Side-chain substitutions in a minibinder against a putative bacterial oxidoreductase

The surface that the binder covered on its target, a putative bacterial oxidoreductase, consisted of an exposed strand edge, the loops at either end of it, and a neighbouring helix bearing hydrophobic residues and arginines. A tryptophan from another helix lay alongside. All structures and binding effects described here were predicted by computation, and none was measured.

Target sequence: MIAAWLPAATLKNKRVLNCFSYTGGFAVSALMGGCSQVVSVDTSQEALDIARQNVELNKLDLSKAEFVRDDVFKLLRTYRDRGEKFDVIVMDPPKFVENKSQLMGACRGYKRYQHAGDSVAE

Starting binder, 94 residues: QIEYPNGATVELVEGIDSDGSYYVIANVRLKSDGKTLLVVIRFSKSGMPREDIEELAELAVDLVLDPSPELKRELKEVLVEAFLRAQDEVNALN

The two are predicted to dock like this:
């Protein structure tokens, strides 16, 4: 098992779509698990370049890896319209930035988010 | 595990990754052809709007499965509910 939430056997011989791929941690895991192809999508070309380097550093088969710089929603709609099919889809949406928490003293920073949450009151 | 009269089963598996992130795996199986949708969403303080969650769920079904329109709507609703609940769980744990 390369990741607790996605056993390696689940990935074997599978075509994997890796959304919000960032620097390719999951792409490496999917290739180690024996996927037939992993398509990694991110808006950051810099992150995708690092992802490709990480595949190379782990001596994994780059011919099974594709890196696409695009908006995830836009690309997925394009894939749907073309009739593209995948076996596994992984989504790891970007984390919310906590800069205020860090600036206000990291020891108690996350409790101060309650002020922001109250101001958004729905 | 949820069974639908239209010929699908849905299994939701939830847990915490080794780095503390919360994840949801939706394992959907169509009885007509045995096809399985495996959608994994990992959450760490994500604030994704409901509209975006709805679109991602619909696209995931379209990219992996070919259900009838009625079954597609039901599967989308199940996935959206699971993802929204998981997002609420992560936010409540903060």
């Amino acid at each position: 098992m390369i990741a607790a939430w996605l056993p390696a056997a689940t990935l074997k011989n599978k075509r994997v779509l890796n959304c919000f791929s960032y620097t390719g941690g999951f792409a490496v895991s999917a290739l180690m698990g024996g996927c037939s192809q992993v398509v990694s999508v991110d808006t950051s070309q810099e992150a995708l370049d690092i992802a490709r380097q990480n595949v190379e550093l782990n001596k994994l088969d780059l011919s099974k890896a594709e890196f696409v710089r695009d908006d995830v929603f836009k690309l997925l709609r394009t894939y749907r319209d073309r009739g593209e099919k995948f076996d596994v889809i992984v989504m790891d949406p970007p984390k919310f930035v906590e800069n205020k928490s860090q600036l206000m003293g990291a020891c108690r920073g996350y409790k101060r988010y309650q002020h922001a949450g109250d101001s958004v009151a729905e | 595990q949820i069974e639908y009269p239209n010929g699908a089963t849905v299994e939701l598996v939830e847990g915490i990754d080794s780095d503390g992130s919360y994840y949801v795996i939706a394992n959907v199986r169509l009885k007509s052809d045995g096809k399985t949708l495996l959608v994994v969403i990992r959450f760490s303080k994500s604030g994704m709007p409901r509209e975006d969650i709805e679109e991602l769920a619909e696209l995931a079904v379209d990219l992996v499965l070919d259900p009838s329109p009625e079954l597609k709507r039901e599967l989308k609703e199940v996935l959206v509910e699971a993802f929204l609940r998981a997002q609420d769980e992560v936010n409540a744990l903060n």

The binder's fourth strand paired with the target's strand through backbone hydrogen bonds from binder Leu38, Val40 and Arg42. Its first helix covered the target helix running from Phe73 to Arg80, while its sheet met target Trp5. Each trial was made on the running best, initially this design, and compared with it.

Trial 1 was E55D+L65F. Binder Glu55, in the first helix, lay against target Phe73 and formed a salt bridge with Arg77, while loop residue Leu65 hydrogen-bonded through its backbone to target Lys85. Predicted binding was essentially unchanged, and the pair was not kept. The binder shifted, but these contacts survived, probably because aspartate retains the charge and a backbone bond needs no particular side chain.

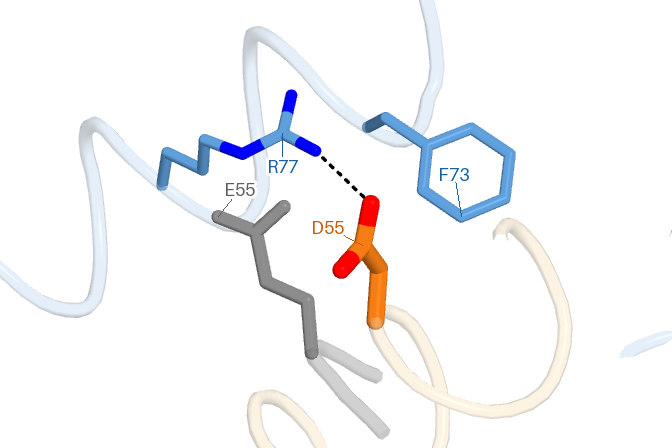
E55D beside target Phe73 and Arg77, with the old side chain gray, the new one orange and target residues blue. Dashes in these pictures mark polar contacts in a single prediction; the text counts only contacts that most of the models share.

Trial 2, L56Y+L59K, changed the same helix, where Leu56 touched target Phe73 and Met91, and Leu59 touched target Leu76, Arg77 and Arg80. The variant was predicted to bind far worse and was discarded. Tyr56 added target Pro93 and a hydrogen bond to the Met91 backbone, but Lys59 only grazed Arg77. The binder moved, and its Met48 left Pro93. Extra bulk at 56 or a positive charge near the arginines could have been responsible.

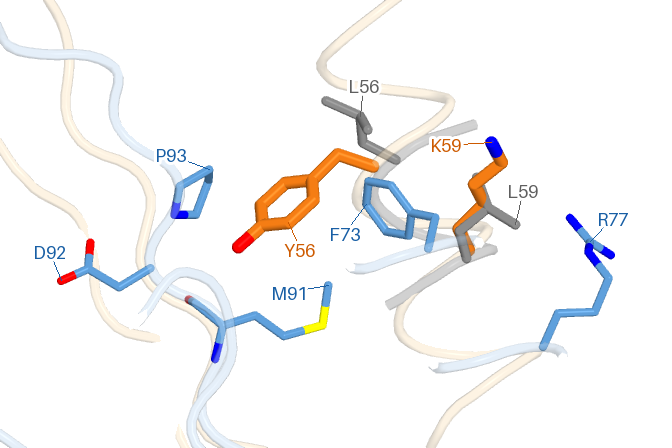
L56Y+L59K near target Phe73, Arg77, Met91 and Pro93, with the old binder laid onto the new pose.

In trial 3, V64G removed a side chain at the end of the first helix that had rested on target Phe86 and Ile89. Predicted binding was far stronger, and this became the running best. Gly64 made only marginal contact with target Lys85 and Phe86, but binder Leu38 gained a backbone hydrogen bond with target Asp87. Removing the branched side chain may have made room for the strand pairing to extend.

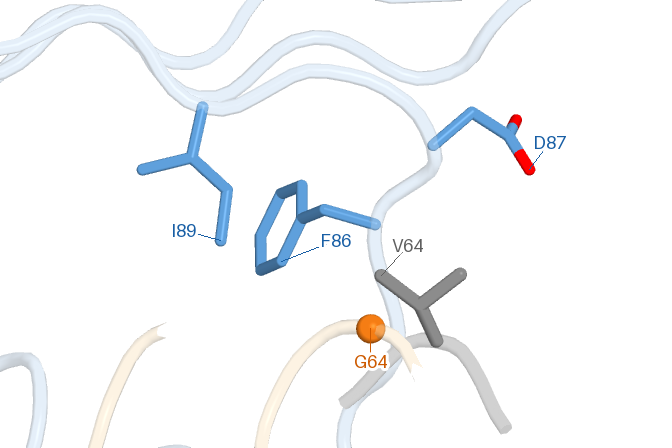
V64G with target Phe86, Asp87 and Ile89.

Trial 4, L56M, replaced the helix leucine lying on target Phe73 and Met91. It made little difference to predicted binding, so leucine stayed. Methionine reached the same partners, and binder Lys45 picked up target Lys95. A flexible hydrophobic side chain of similar size apparently served equally well.

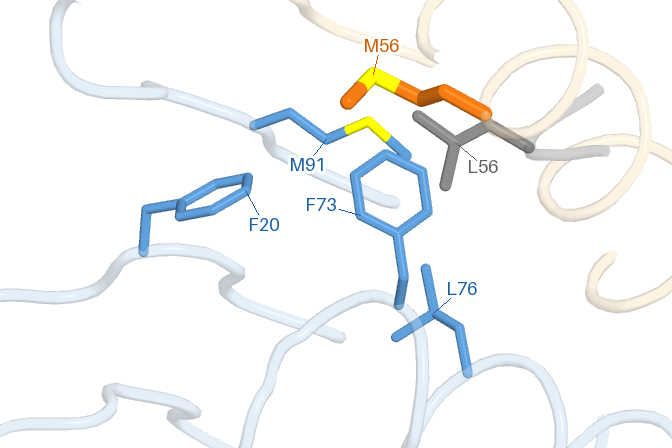
L56M among target Phe20, Phe73, Leu76 and Met91.

Trial 5 was D17Y+L37R. In the running best, Asp17 of the second strand touched target Ile2 and hydrogen-bonded to its backbone, while Leu37 of the fourth lay on target Ile89. Predicted binding was much weaker, and both substitutions were dropped. In a shifted pose, Tyr17 met target Lys100, Arg37 found no lasting partner, and binder Leu65 lost its bond to target Lys85. Losing either the polar anchor or the hydrophobic contact might explain the result.

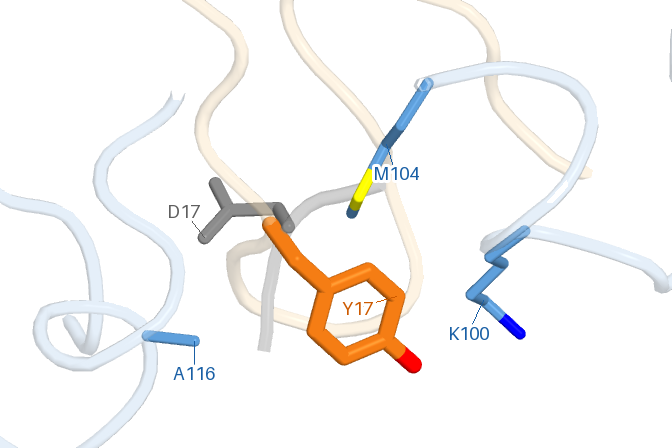
D17Y near target Lys100, Met104 and Ala116, with the old binder laid onto the new pose.

In trial 6, I25V+A92E altered a third-strand isoleucine that brushed target Leu6 and a second-helix alanine without a stable target contact. The variant was predicted to bind about as well and was not adopted. As the binder shifted, Val25 met target Trp5, and binder Phe43 and Phe83 reached target Pro93 and Met91, respectively. Glu92 remained unengaged. The added contacts brought no evident benefit.

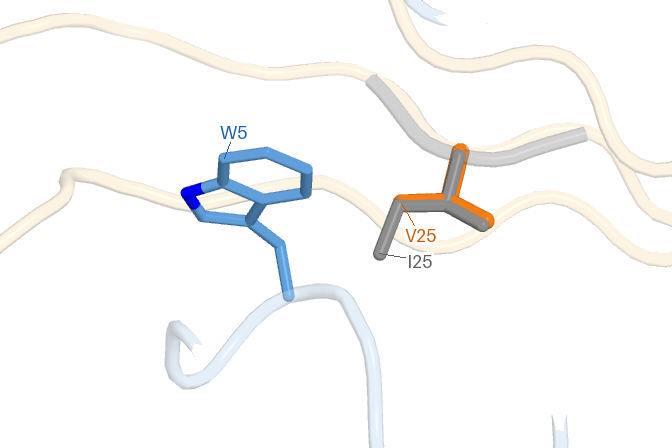
I25V beside target Trp5, with the old binder laid onto the new pose.

Trial 7 made I41L in the fourth strand, where isoleucine touched target Met91. Predicted binding held level, and isoleucine was retained. Leucine touched both Met91 and Pro93 of the target, suggesting that the site accommodated either isomer.

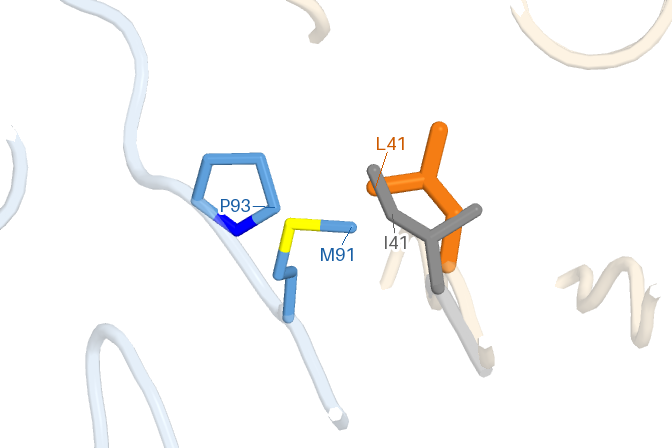
I41L with target Met91 and Pro93, the old binder laid onto the new pose.

Trial 8 was L63Y. This first-helix leucine nestled among target Leu76, Tyr79, Arg80 and Ile89, its backbone bonded to that of Phe86. Predicted binding became far weaker, and the substitution was rejected. Tyrosine kept those contacts, reached target Leu17 and hydrogen-bonded to the backbone of Leu76 and Arg77. The contacts alone did not explain the loss, although a large ring with a polar tip may have been costly to bury there.

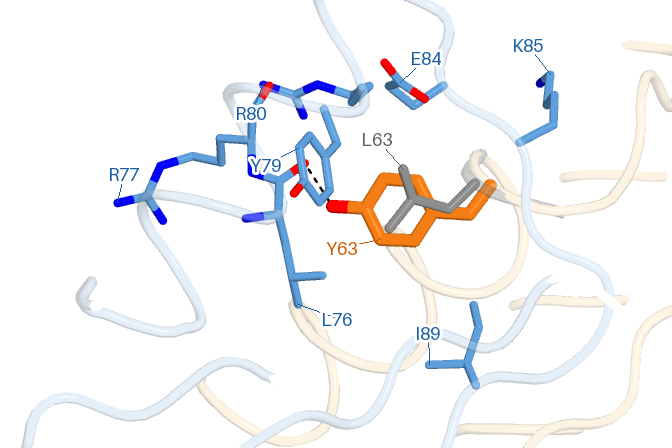
L63Y among target Leu76, Arg77, Tyr79, Arg80 and Ile89.

Trial 9, E55D+L63F, changed that same pocket leucine along with the glutamate contacting target Phe73 and Arg77. The pair was predicted to bind worse and was set aside. The pose shifted, with Asp55 keeping its partners and Phe63 adding side-chain contact with target Leu17 and Phe86. Since E55D had been tolerated in trial 1, crowding by the ring was the likelier cause, though it was not isolated.

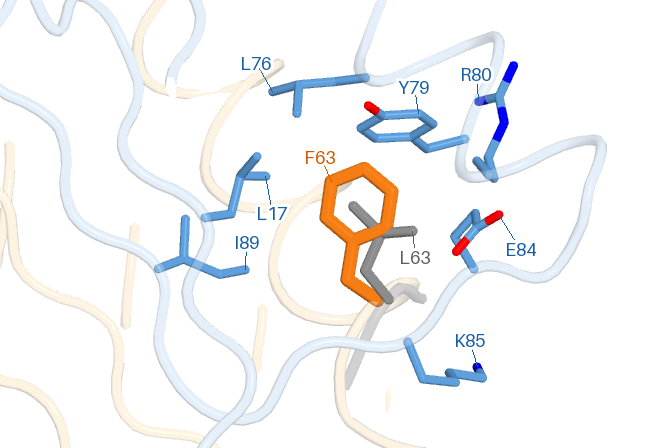
L63F among target Leu17, Leu76, Tyr79, Arg80 and Ile89.

In trial 10, R42P replaced a fourth-strand arginine that touched target Ile2, formed a salt bridge with Asp92 and paired with the Met91 backbone. Predicted binding was weaker, so arginine stayed. Proline rested on Met91 and Asp92 without either polar bond, and in the altered pose binder Ile41 and Met48 lost target Met91 and Pro93, respectively. Proline has neither a charge nor a backbone NH, which probably made it unsuitable at this strand edge.

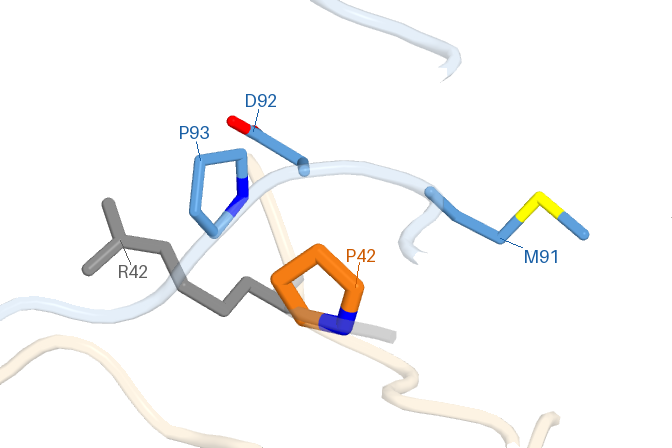
R42P near target Met91, Asp92 and Pro93, with the old binder laid onto the new pose.

Trial 11, T36N, concerned a fourth-strand threonine in glancing contact with target Lys14 and Asp87. No appreciable change in binding was predicted, and it was not carried forward. Asparagine only skimmed Asp87, while binder Phe83 gained target Met91. The position appeared peripheral.

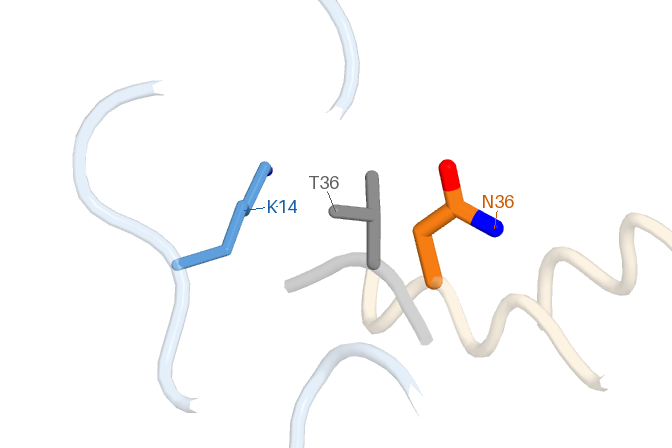
T36N beside target Lys14.

Trial 12 was F43M+G47R, in the fourth strand and the following loop, where neither old residue consistently touched the target. The variant was predicted to bind better, and both substitutions joined V64G in the running best. Met43 settled on target Pro93, and Arg47 brushed Phe96. Binder Leu56 and Phe83 gained target Phe20 and Met91, respectively, although binder Ile41 lost Met91. Flexible methionine may have improved the hydrophobic fit, but neither substitution was tested alone.

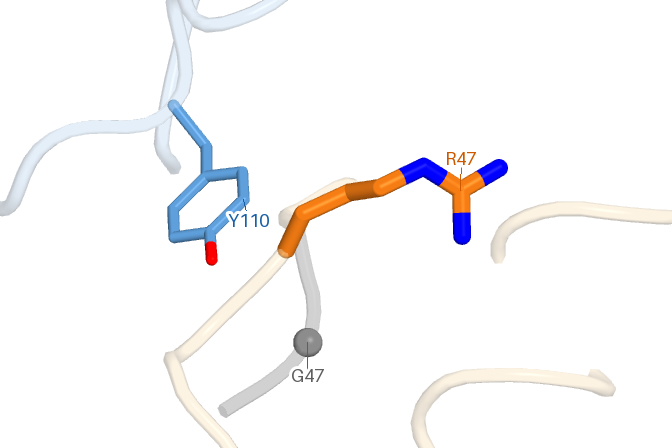
G47R with target Tyr110.

In trial 13, L59D+F83M replaced the first-helix leucine spanning target Leu76, Arg77 and Arg80, and the second-helix phenylalanine on target Met91. Weaker binding was predicted, and neither was kept. Asp59 retained Leu76 and formed a salt bridge with Arg80, but Met83 scarcely reached Met91, and binder Asp17 and Val40 lost target Trp5. The new charge pair seemingly could not repay the lost packing.

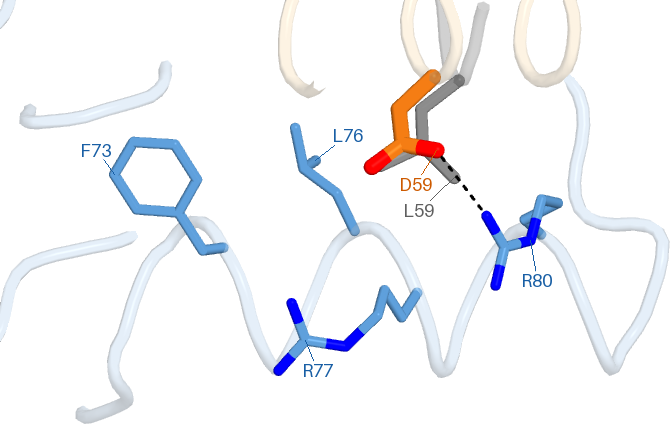
L59D facing target Phe73, Leu76, Arg77 and Arg80.

Trial 14 made D62L in the first helix, where aspartate leaned on target Arg80 and bonded through its backbone to Lys85. Predicted binding was about the same, leaving the running best in place. Leucine preserved both interactions, which suggested that they did not depend on negative charge.

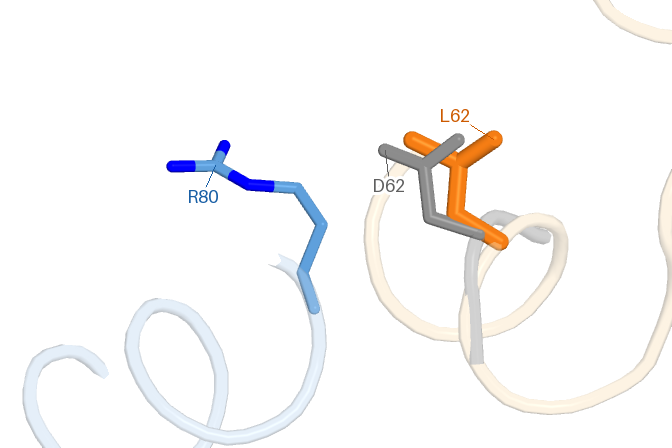
D62L beside target Arg80.

Trial 15, R47M, exchanged the loop arginine that lightly touched target Phe96. The variant was predicted to bind comparably, and arginine remained. Methionine had no persistent target contact, which pointed to F43M as the likelier source of the gain in trial 12, although replacing glycine might itself have mattered.

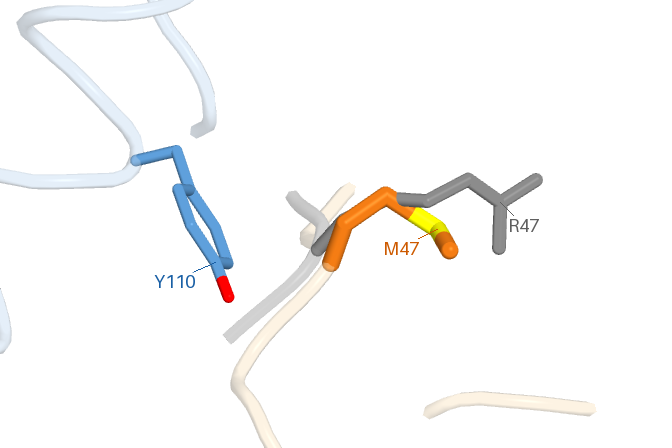
R47M with target Tyr110.

In trial 16, D66E lengthened the loop aspartate that formed a salt bridge with target Lys85. Predicted binding hardly moved, and the substitution was not retained. Glutamate kept the bridge and also lay against the lysine, while binder Ser44 lost target Lys95. Either acid seemed able to reach this flexible partner.

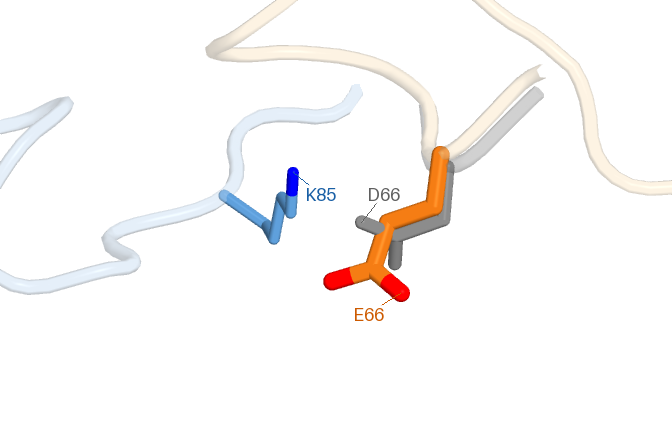
D66E beside target Lys85.

Trial 17 was M48A+L59M. Loop residue Met48 covered target Pro93, and helix residue Leu59 lay across target Leu76, Arg77 and Arg80. This pair was predicted to bind worse and was dropped. Met59 kept the same partners, whereas Ala48 touched target Phe96 in place of Pro93. Binder Ser44 and Ser46 gained hydrogen bonds to target Asp92 and the Pro93 backbone, but Ser44 left target Lys95 and binder Asp17 lost its bond to Trp5. Loss of the long side chain over Pro93 was a plausible cause, although a poorer fit at 59 could not be excluded.

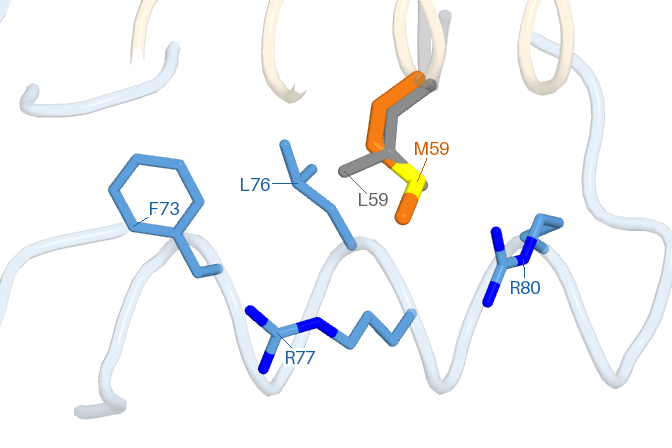
L59M facing target Phe73, Leu76, Arg77 and Arg80.

Trial 18, S46G+P67V, altered a loop serine resting on target Phe96 and a loop proline with no regular target partner. Predicted binding was much as before, and the running best stood. Gly46 only grazed target Lys95 and Phe96, and Val67 stayed unengaged, so the serine's contact probably contributed little.

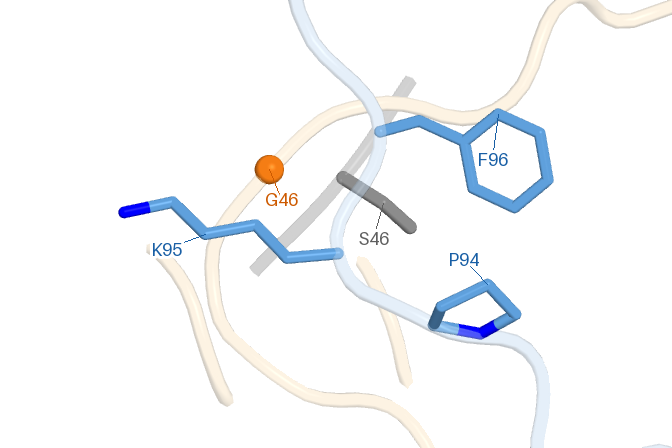
S46G near target Pro94, Lys95 and Phe96.

The best design overall was that of trial 12, carrying F43M+G47R+V64G. It was predicted to bind far better than the starting design, and its interface was modelled with confidence.

Final binder sequence: QIEYPNGATVELVEGIDSDGSYYVIANVRLKSDGKTLLVVIRMSKSRMPREDIEELAELAVDLGLDPSPELKRELKEVLVEAFLRAQDEVNALN

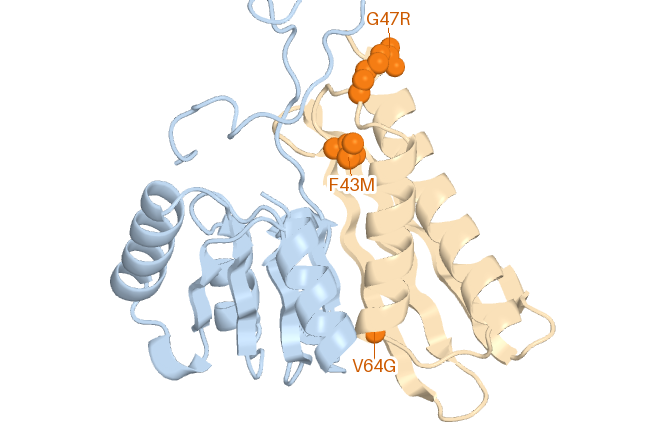
The whole final complex, with the target pale blue, the binder pale orange and side chains that differ from the start as orange spheres.

The predictions favored a binder whose backbone at Leu38, Val40 and Arg42 paired with the target from Asp87 to Met91, with glycine at binder position 64 apparently leaving room for that pairing. Against the target helix they favored medium-sized hydrophobic side chains: leucine or methionine at 56, and leucine at 59 and 63. Binder Met43 and Met48 covered target Pro93, and Phe83 met target Met91, though each was varied only in combination. Around this core, binder Asp17 bonded to target Trp5, binder Arg42 paired with target Asp92, and either acid at 55 and 66 complemented target Arg77 and Lys85. Binder positions 25, 36, 41, 46, 47, 62 and 65 tolerated the alternatives tried. The predictions argued against aromatic rings at 63, especially tyrosine, and proline at 42. Less certainly, because the substitutions came in pairs, they also disfavored charge at 37 or 59, tyrosine at 17 or 56, and alanine at 48.